# Design review: a minibinder against the Streptomyces GAF and ANTAR domain-containing protein

The target was the GAF and ANTAR domain-containing protein from Streptomyces.

Target sequence: MSPTFHGHPTVPTLLDLADAPVREENCESVLQRLAEAAALLPGVESAACFLTDAEGTITHGAASDGIALQLNSVQADLTEGPGLDSCRTAKPLANVSMDHPHTRTRWPRFASHAAGVGVTAVTAVPMRYLDRNLGALNLYHRHRAQSTVDARAGRLLADAAAIGLSHRALLDDLRSRERQLRVALESRVIIEQAKGLLAERLNCTVDDAFDLLRHHARSHQVILADVARAVVHDPTEGPFPARRS

Starting binder sequence: SDGLTPEERERFIAIRMALFRELARVLAREFGPDELRPMLEEFADILFGEFPTAHAEAYALIPRFVQ

Modelled complex:
Amino acid sequence: MSPTFHGHPTVPTLLDLADAPVREENCESVLQRLAEAAALLPGVESAACFLTDAEGTITHGAASDGIALQLNSVQADLTEGPGLDSCRTAKPLANVSMDHPHTRTRWPRFASHAAGVGVTAVTAVPMRYLDRNLGALNLYHRHRAQSTVDARAGRLLADAAAIGLSHRALLDDLRSRERQLRVALESRVIIEQAKGLLAERLNCTVDDAFDLLRHHARSHQVILADVARAVVHDPTEGPFPARRS
Amino acid sequence: SDGLTPEERERFIAIRMALFRELARVLAREFGPDELRPMLEEFADILFGEFPTAHAEAYALIPRFVQ
């Protein structure tokens, strides 16, 4: 299926990036799909993207090919380049020529490496979610005879990926809280069962049995639910064994 | 057990509704009403095709974005 229609990304392509949490994919997988989709935009021959931490250091990256991977690495190693500047300023840089004197002054080492691999222009687009700068998408052009990249298309892809990455973090938190609740409910069930069994075994009240379970857990520095589990499942070897008559 | 519980279904729908609104805002910055409407309809159809109530809710939101 074509990822573009009339020069912009298709709805399925944007959704594929933004709905990443439902696909249960890690951030590297989302970045790889972003780079691959961006490399299919008209006028783009190589694409790469990266994430940054709060200090602006590149932490993760992906690339459509070896040229894009190399230029991502150059930006990371030199702490210099159009992607990093776009991320820091939260502003796109559209079709910036690698031959222009301003480019050579601004990114002298990056521009030299880009020229060495045949890249004549770069478009850099920030990946942003709300007010957070997550990283950048870089689109590389190697042939001047090709049409320029529509910066709108790059922004759409970057924005979709930013949504997906940000929502993945939120969904992971909700899933962790759901697991914690499920464990707590299971613990409550086994503790209630242990209280009833122990009260009958020791001929005491349920409240007394609960106090014994809590005291044992505290005294032995073990989890109350594990004490309860042992009472229910190990009646002869557990912490309050049934007496042999 | 079985498929989704009612709570799991409700959470799934809520997450996708938030996604729909976020994508709609992103697209509204880049497209005019005539292009935007069919895109949002396609998003709603893909996200909520199996959930008739949520599908209708998403369609009801579309006019907010295509003004």
């Amino acid at each position: 299926m074509s990822p573009t229609f009339h020069g912009h990304p298709t709805v399925p392509t944007l959704l594929d990036l933004a709905d990443a949490p439902v696909r249960e994919e890690n951030c590297e997988s989302v970045l790889q799909r972003l780079a691959e989709a961006a490399a299919l935009l008209p006028g783009v021959e190589s694409a790469a993207c990266f994430l940054t931490d709060a200090e602006g250091t590149i932490t993760h990256g992906a690339a459509s090919d070896g040229i894009a991977l190399q230029l991502n690495s150059v930006q990371a190693d030199l702490t210099e380049g159009p992607g990093l500047d776009s991320c820091r300023t939260a502003k796109p840089l559209a079709n910036v020529s690698m031959d222009h004197p301003h480019t050579r002054t601004r990114w002298p080492r990056f521009a030299s490496h880009a020229a060495g691999v045949g890249v004549t222009a770069v478009t850099a687009v920030p990946m942003r979610y709300l007010d957070r700068n997550l990283g950048a998408l870089n689109l590389y052009h190697r042939h001047r005879a090709q049409s320029t990249v529509d910066a709108r298309a790059g922004r759409l892809l970057a924005d979709a990926a930013a949504i997906g990455l940000s929502h993945r973090a939120l969904l992971d938190d909700l899933r962790s809280r759901e697991r914690q609740l499920r464990v707590a409910l299971e613990s409550r069930v086994i503790i209630e069962q242990a209280k009833g069994l122990l009260a009958e075994r020791l001929n005491c009240t349920v409240d007394d049995a609960f106090d014994l379970l809590r005291h044992h857990a505290r005294s032995h520095q073990v989890i109350l639910a594990d004490v309860a589990r042992a009472v229910v499942h190990d009646p002869t070897e557990g912490p309050f064994p049934a007496r042999r008559s | 057990s079985d498929g989704l519980t009612p709570e799991e279904r409700e959470r799934f729908i809520a997450i996708r509704m938030a996604l729909f609104r976020e994508l709609a805002r992103v697209l509204a910055r880049e497209f005019g009403p005539d292009e935007l409407r069919p895109m949002l309809e396609e998003f709603a159809d893909i996200l909520f095709g199996e959930f008739p109530t949520a599908h209708a809710e998403a369609y009801a939101l579309i006019p907010r974005f295509v003004q």

Nothing here was measured experimentally; all structures and binding effects were computational predictions.

## 1. L19->T

In the starting design, L19 on the binder's first helix rested against target A18 and D19. With L19->T, the binder was predicted to bind the target far more readily, and this mutant became the best design so far.

T19 kept the contact with target A18, reached I163 and hydrogen-bonded to H167. Elsewhere, binder I15 met target P21, binder R16 settled against target D19, and binder E30 formed a salt bridge with target R152. A smaller side chain with a hydroxyl probably let the helix seat better while giving the histidine a polar partner.

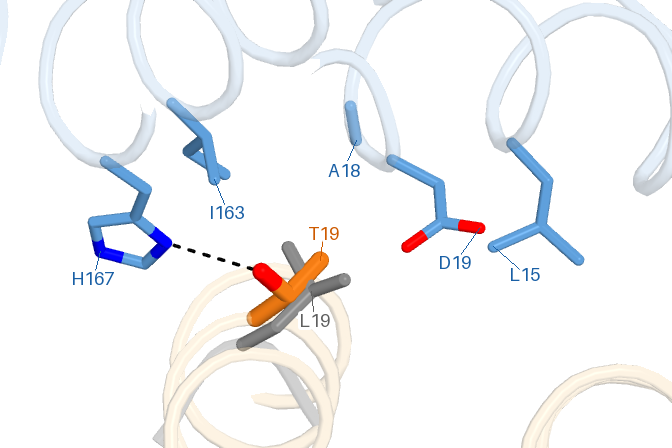
L19->T, with the old side chain in gray, the new one in orange, and target L15, A18, D19, I163 and H167 in blue. Throughout, dashed lines are the polar contacts of just the one model drawn; a bond that most other predictions lack is treated as absent in the text.

## 2. E22->S

Binder E22, a turn further along, lay against target I163. The E22->S mutant, built from the best design so far, was predicted to be neither stronger nor weaker and was set aside.

Serine still touched I163, although binder I15 lost contact with target H167. The glutamate's charge and length apparently added little.

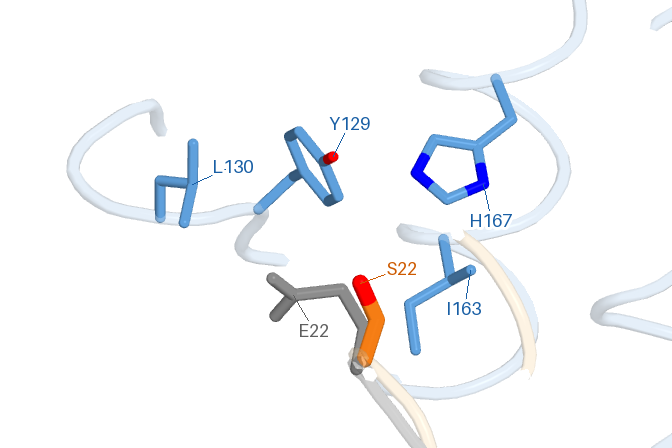
E22->S beside target Y129, L130, I163 and H167.

## 3. T19->F

Binder T19 touched target A18 and I163 and hydrogen-bonded to H167. When T19->F was introduced, the prediction was far looser binding, so threonine stayed.

The mutant could not be placed reliably on the target. Phenylalanine cannot make the hydroxyl's hydrogen bond, and its ring was probably too bulky for the site.

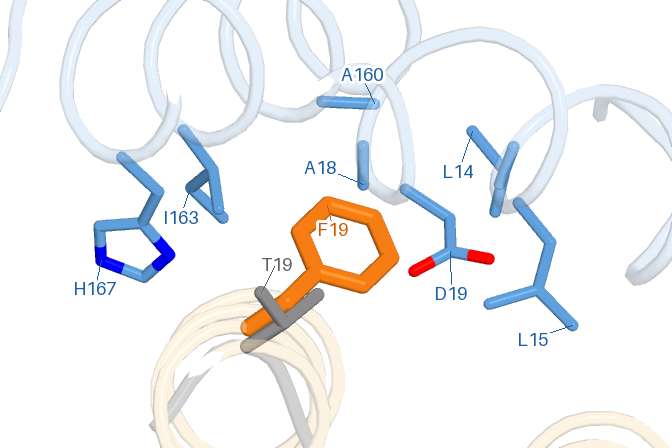
T19->F laid onto the earlier design's pose, among target L14, L15, A18, D19, A160, I163 and H167.

## 4. R11->N

On the first helix, binder R11 formed a salt bridge with target E178 but also sat near the positive charge of R175. The binder was modified through R11->N, and its predicted affinity held steady. The change was not kept.

Asparagine lay against target L174, and binder I15 lost target P21. Giving up an attraction and a repulsion together may have roughly balanced out.

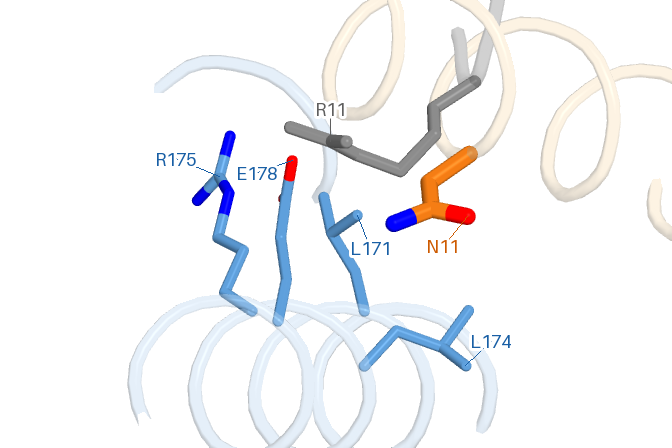
R11->N beside target L171, L174, R175 and E178.

## 5. F12->I

Binder F12, also on the first helix, contacted target V22, L171 and R175. Swapping in F12->I gave a stronger predicted binder, which became the best design so far, carrying both T19 and I12.

Isoleucine retained only V22. Binder R11 now leaned on target R175, while binder I15 lost target H167 and binder E30 lost its salt bridge to target R152. These contacts did not readily explain the gain; a compact hydrophobic side chain may simply have fitted more comfortably than the ring.

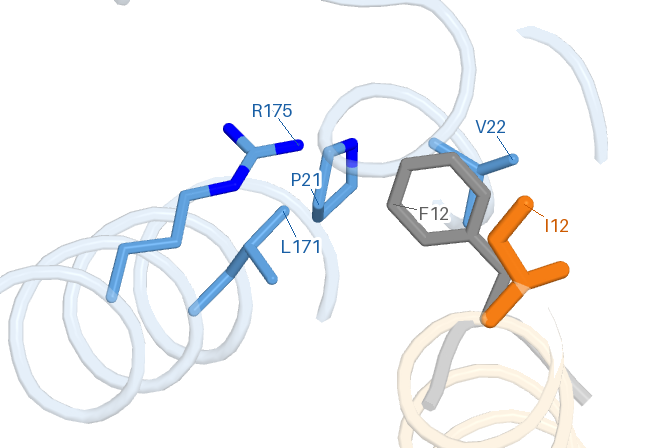
F12->I among target P21, V22, L171 and R175.

## 6. R16->M

Binder R16, on the first helix, lay along target D19 and V22 and formed a salt bridge with D19. Built from the best design so far, the R16->M mutant was predicted to be much the weaker binder and was dropped.

No dependable bound arrangement emerged. Methionine is long and flexible but uncharged, so losing the pairing with D19 was the likely cause.

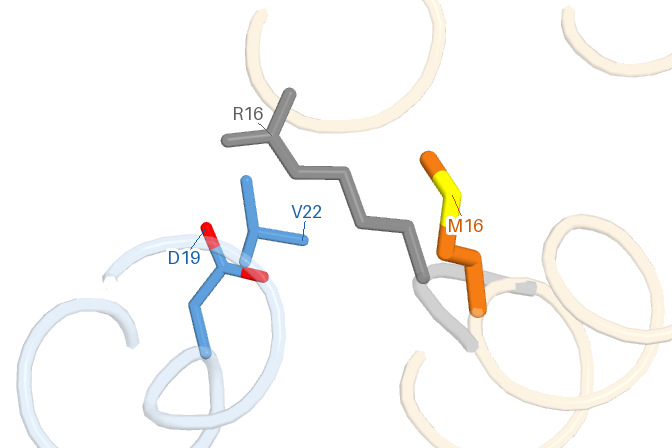
R16->M beside target D19 and V22.

## 7. E22->S

Binder E22 still touched target I163, now in a design carrying I12. Introducing E22->S here left predicted binding steady, and glutamate was retained.

Serine again held the I163 contact, with no shifts elsewhere. That contact did not seem to require a long side chain in either background.

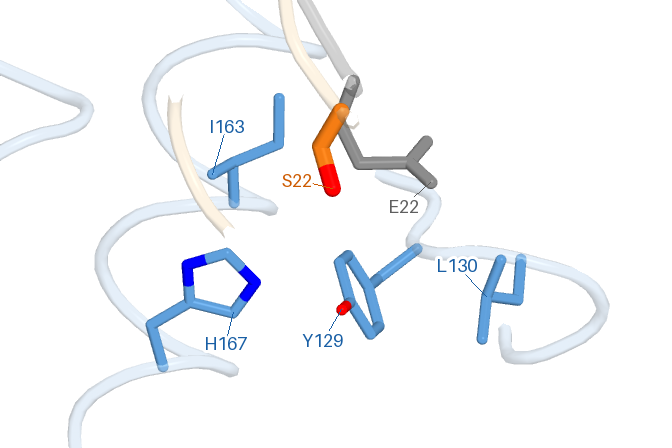
E22->S with target Y129, L130, I163 and H167.

## 8. E30->P

At the end of the first helix, binder E30 rested on target R152, hydrogen-bonded to it through the backbone and formed a salt bridge with R155. After E30->P, computed affinity was about the same, and the change was not carried forward.

Proline lost those interactions and only grazed target L156. Binder L27 gained a contact with that leucine, while binder L23 lost target A160. Either the polar interactions mattered little or the new packing made up for them.

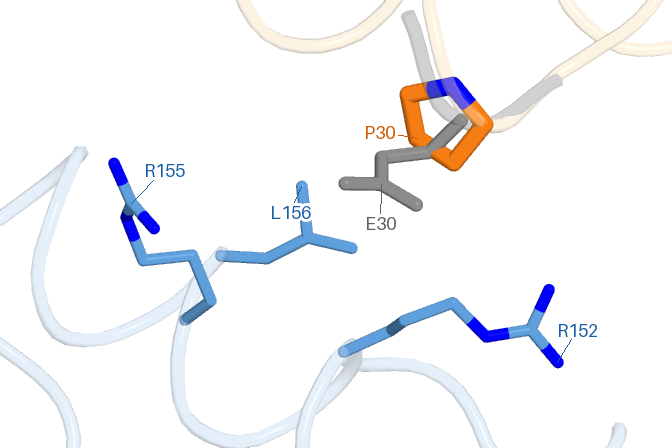
E30->P near target R152, R155 and L156.

## 9. E7->S

Early in the first helix, binder E7 paired with target R182 while lying close to the negatively charged E178. With E7->S swapped in, the mutant was expected to bind much like the best design so far, which stayed in place.

Serine hydrogen-bonded to target E178, and binder E30 picked up target L156. Turning a repulsion into a hydrogen bond plausibly offset the lost salt bridge.

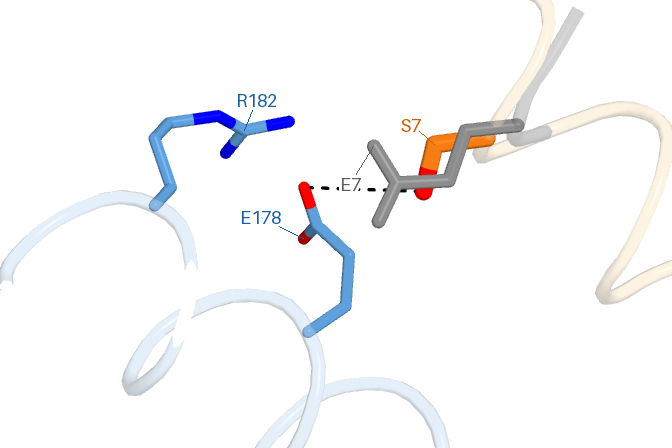
E7->S beside target E178 and R182.

## 10. A18->P

Binder A18, midway along the first helix, only brushed target H167. Carrying A18->P, the binder was predicted to bind as before, and alanine stayed.

Proline made similarly light contact, and binder E30 gained target L156. Proline usually disturbs the middle of a helix, and the contacts did not explain why it was tolerated here.

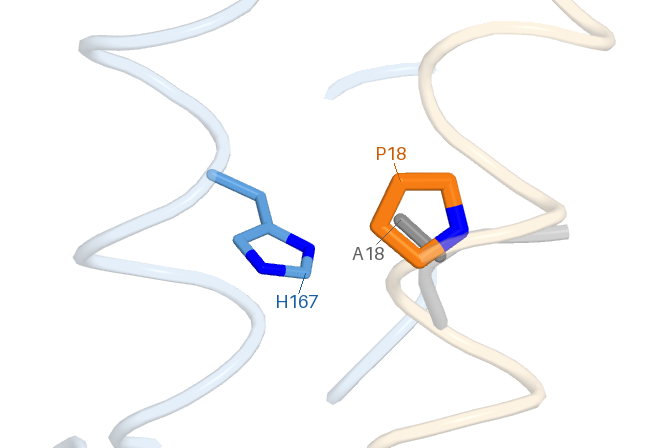
A18->P next to target H167.

## 11. R11->Q

Binder R11 now lay against target L171 and the like-charged R175, with its salt bridge to E178 intact. The R11->Q mutant was modelled as neither stronger nor weaker than the best design so far and was not adopted.

Glutamine touched target L174 instead, as asparagine had. Both results suggested that a positive charge brought little net benefit between opposing target charges.

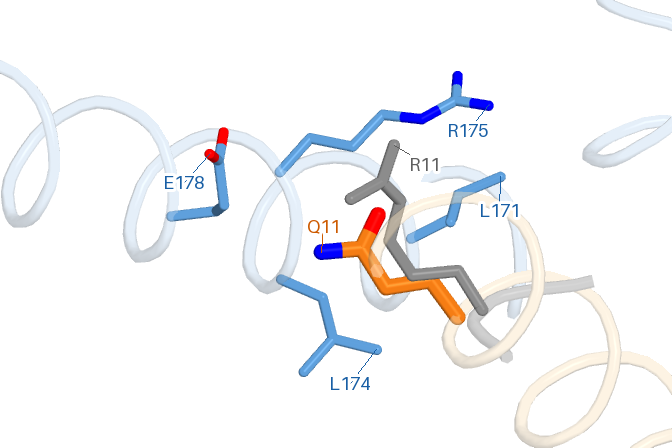
R11->Q beside target L171, L174, R175 and E178.

## 12. T19->H

Binder T19 still sat against target A18 and I163, hydrogen-bonded to H167. Introducing T19->H led to far looser predicted binding, and the change was discarded.

The mutant had no reliable placement on the target. Histidine can form hydrogen bonds yet fared badly, like phenylalanine, pointing to ring size or shape as the likely problem.

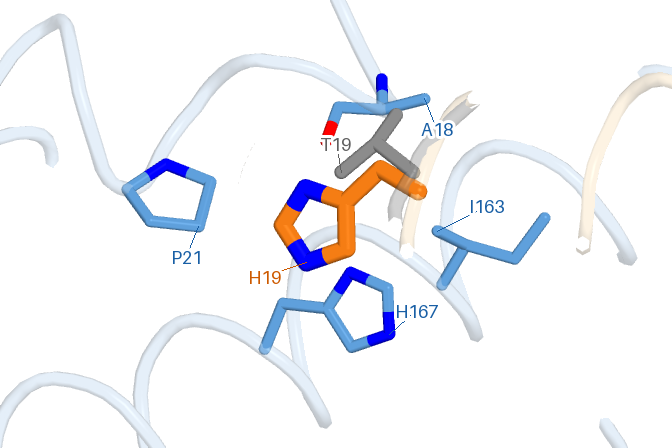
T19->H laid onto the earlier design's pose, near target A18, P21, I163 and H167.

## 13. F43->A

On the binder's second helix, F43 pressed against target V11, L14 and L15. The binder was modified through F43->A, and its predicted affinity rose. A43 joined T19 and I12 in the best design so far.

Alanine only skimmed V11 and L15. Binder L23 moved from target A18, A160 and I163 to L14 and L15, and binder E22 gained target Y129. Removing the ring may have let the first helix settle differently, with L23 taking over part of the vacated hydrophobic patch.

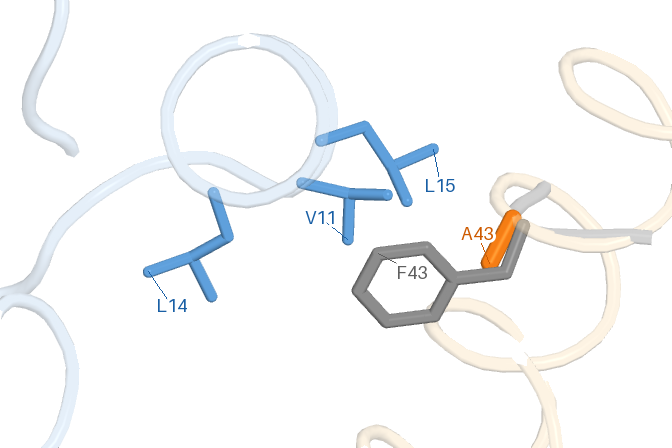
F43->A facing target V11, L14 and L15.

## 14. E30->K

Binder E30 contacted target R152 and L156 and formed a salt bridge with R155. Swapping in E30->K left predicted binding level with the best design so far, so glutamate remained.

Lysine kept only L156; binder E22 lost target Y129, and binder F31 lost target R152. Tolerance of both proline and a reversed charge suggested that the salt bridge was dispensable.

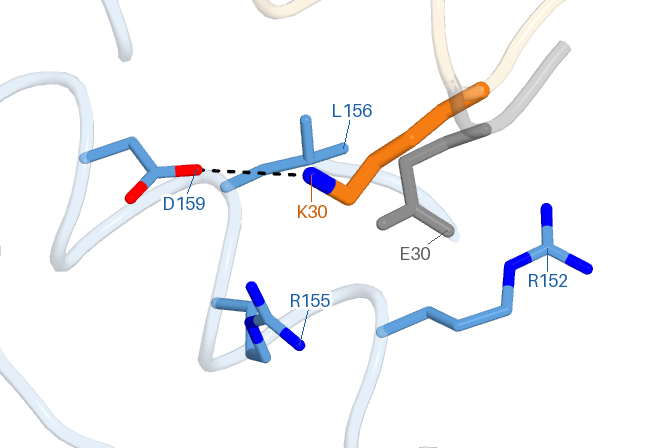
E30->K near target R152, R155, L156 and D159.

## 15. I15->L

Binder I15, on the first helix, nestled among target V22, L170, L171 and L174. With I15->L, the binder was predicted to bind about as readily as before, and isoleucine was kept.

Leucine retained target V22 and L171 and traded L170 and L174 for P21 and H167. This largely hydrophobic surface seemed to accept either branching pattern.

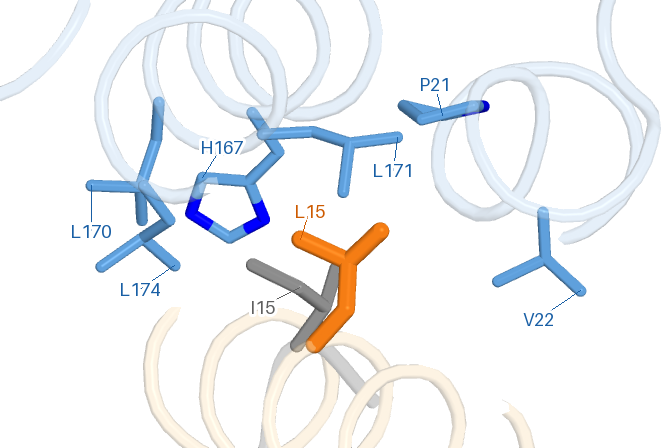
I15->L among target P21, V22, H167, L170, L171 and L174.

## The best design and what the predictions favored

The best design overall was mutant 13, combining L19->T + F12->I + F43->A. It was predicted to bind far better than the starting design, with a confidently modelled interface.

Final binder sequence: SDGLTPEERERIIAIRMATFRELARVLAREFGPDELRPMLEEAADILFGEFPTAHAEAYALIPRFVQ

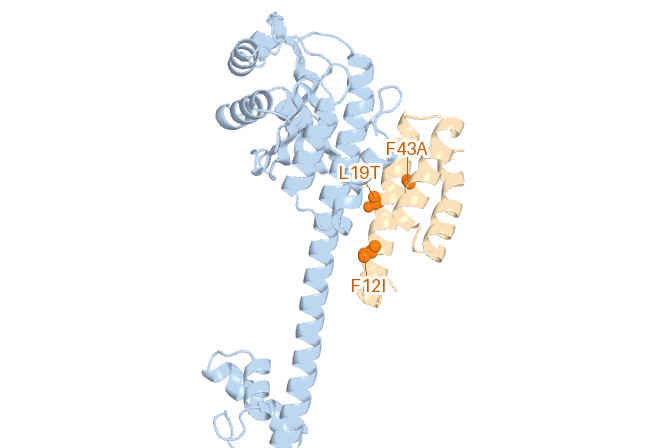
The whole final complex, with the target in pale blue, the binder in pale orange and the side chains changed by L19->T + F12->I + F43->A as orange spheres.

The predictions were most sensitive at binder positions 16 and 19. They favored arginine at 16, paired with target D19, and the small, hydrogen-bonding threonine at 19, facing target A18, I163 and H167. The choices to avoid were uncharged methionine at 16 and larger side chains at 19, whether leucine or a ring.

Around these anchors, the predictions favored moderate hydrophobic bulk on the binder: isoleucine at 12 against target V22, isoleucine or leucine at 15, and alanine at 43. Phenylalanine was the poorer option at both 12 and 43, despite touching more of the target. Binder L23, M39, I46 and L47 covered the target's V11, P12, L14 and L15 patch, though none was varied.

Binder positions 7, 11, 18, 22 and 30 tolerated every change tried, without predicted gain. Overall, the predictions favored keeping R16 and T19 and surrounding them with hydrophobic side chains that fit without crowding.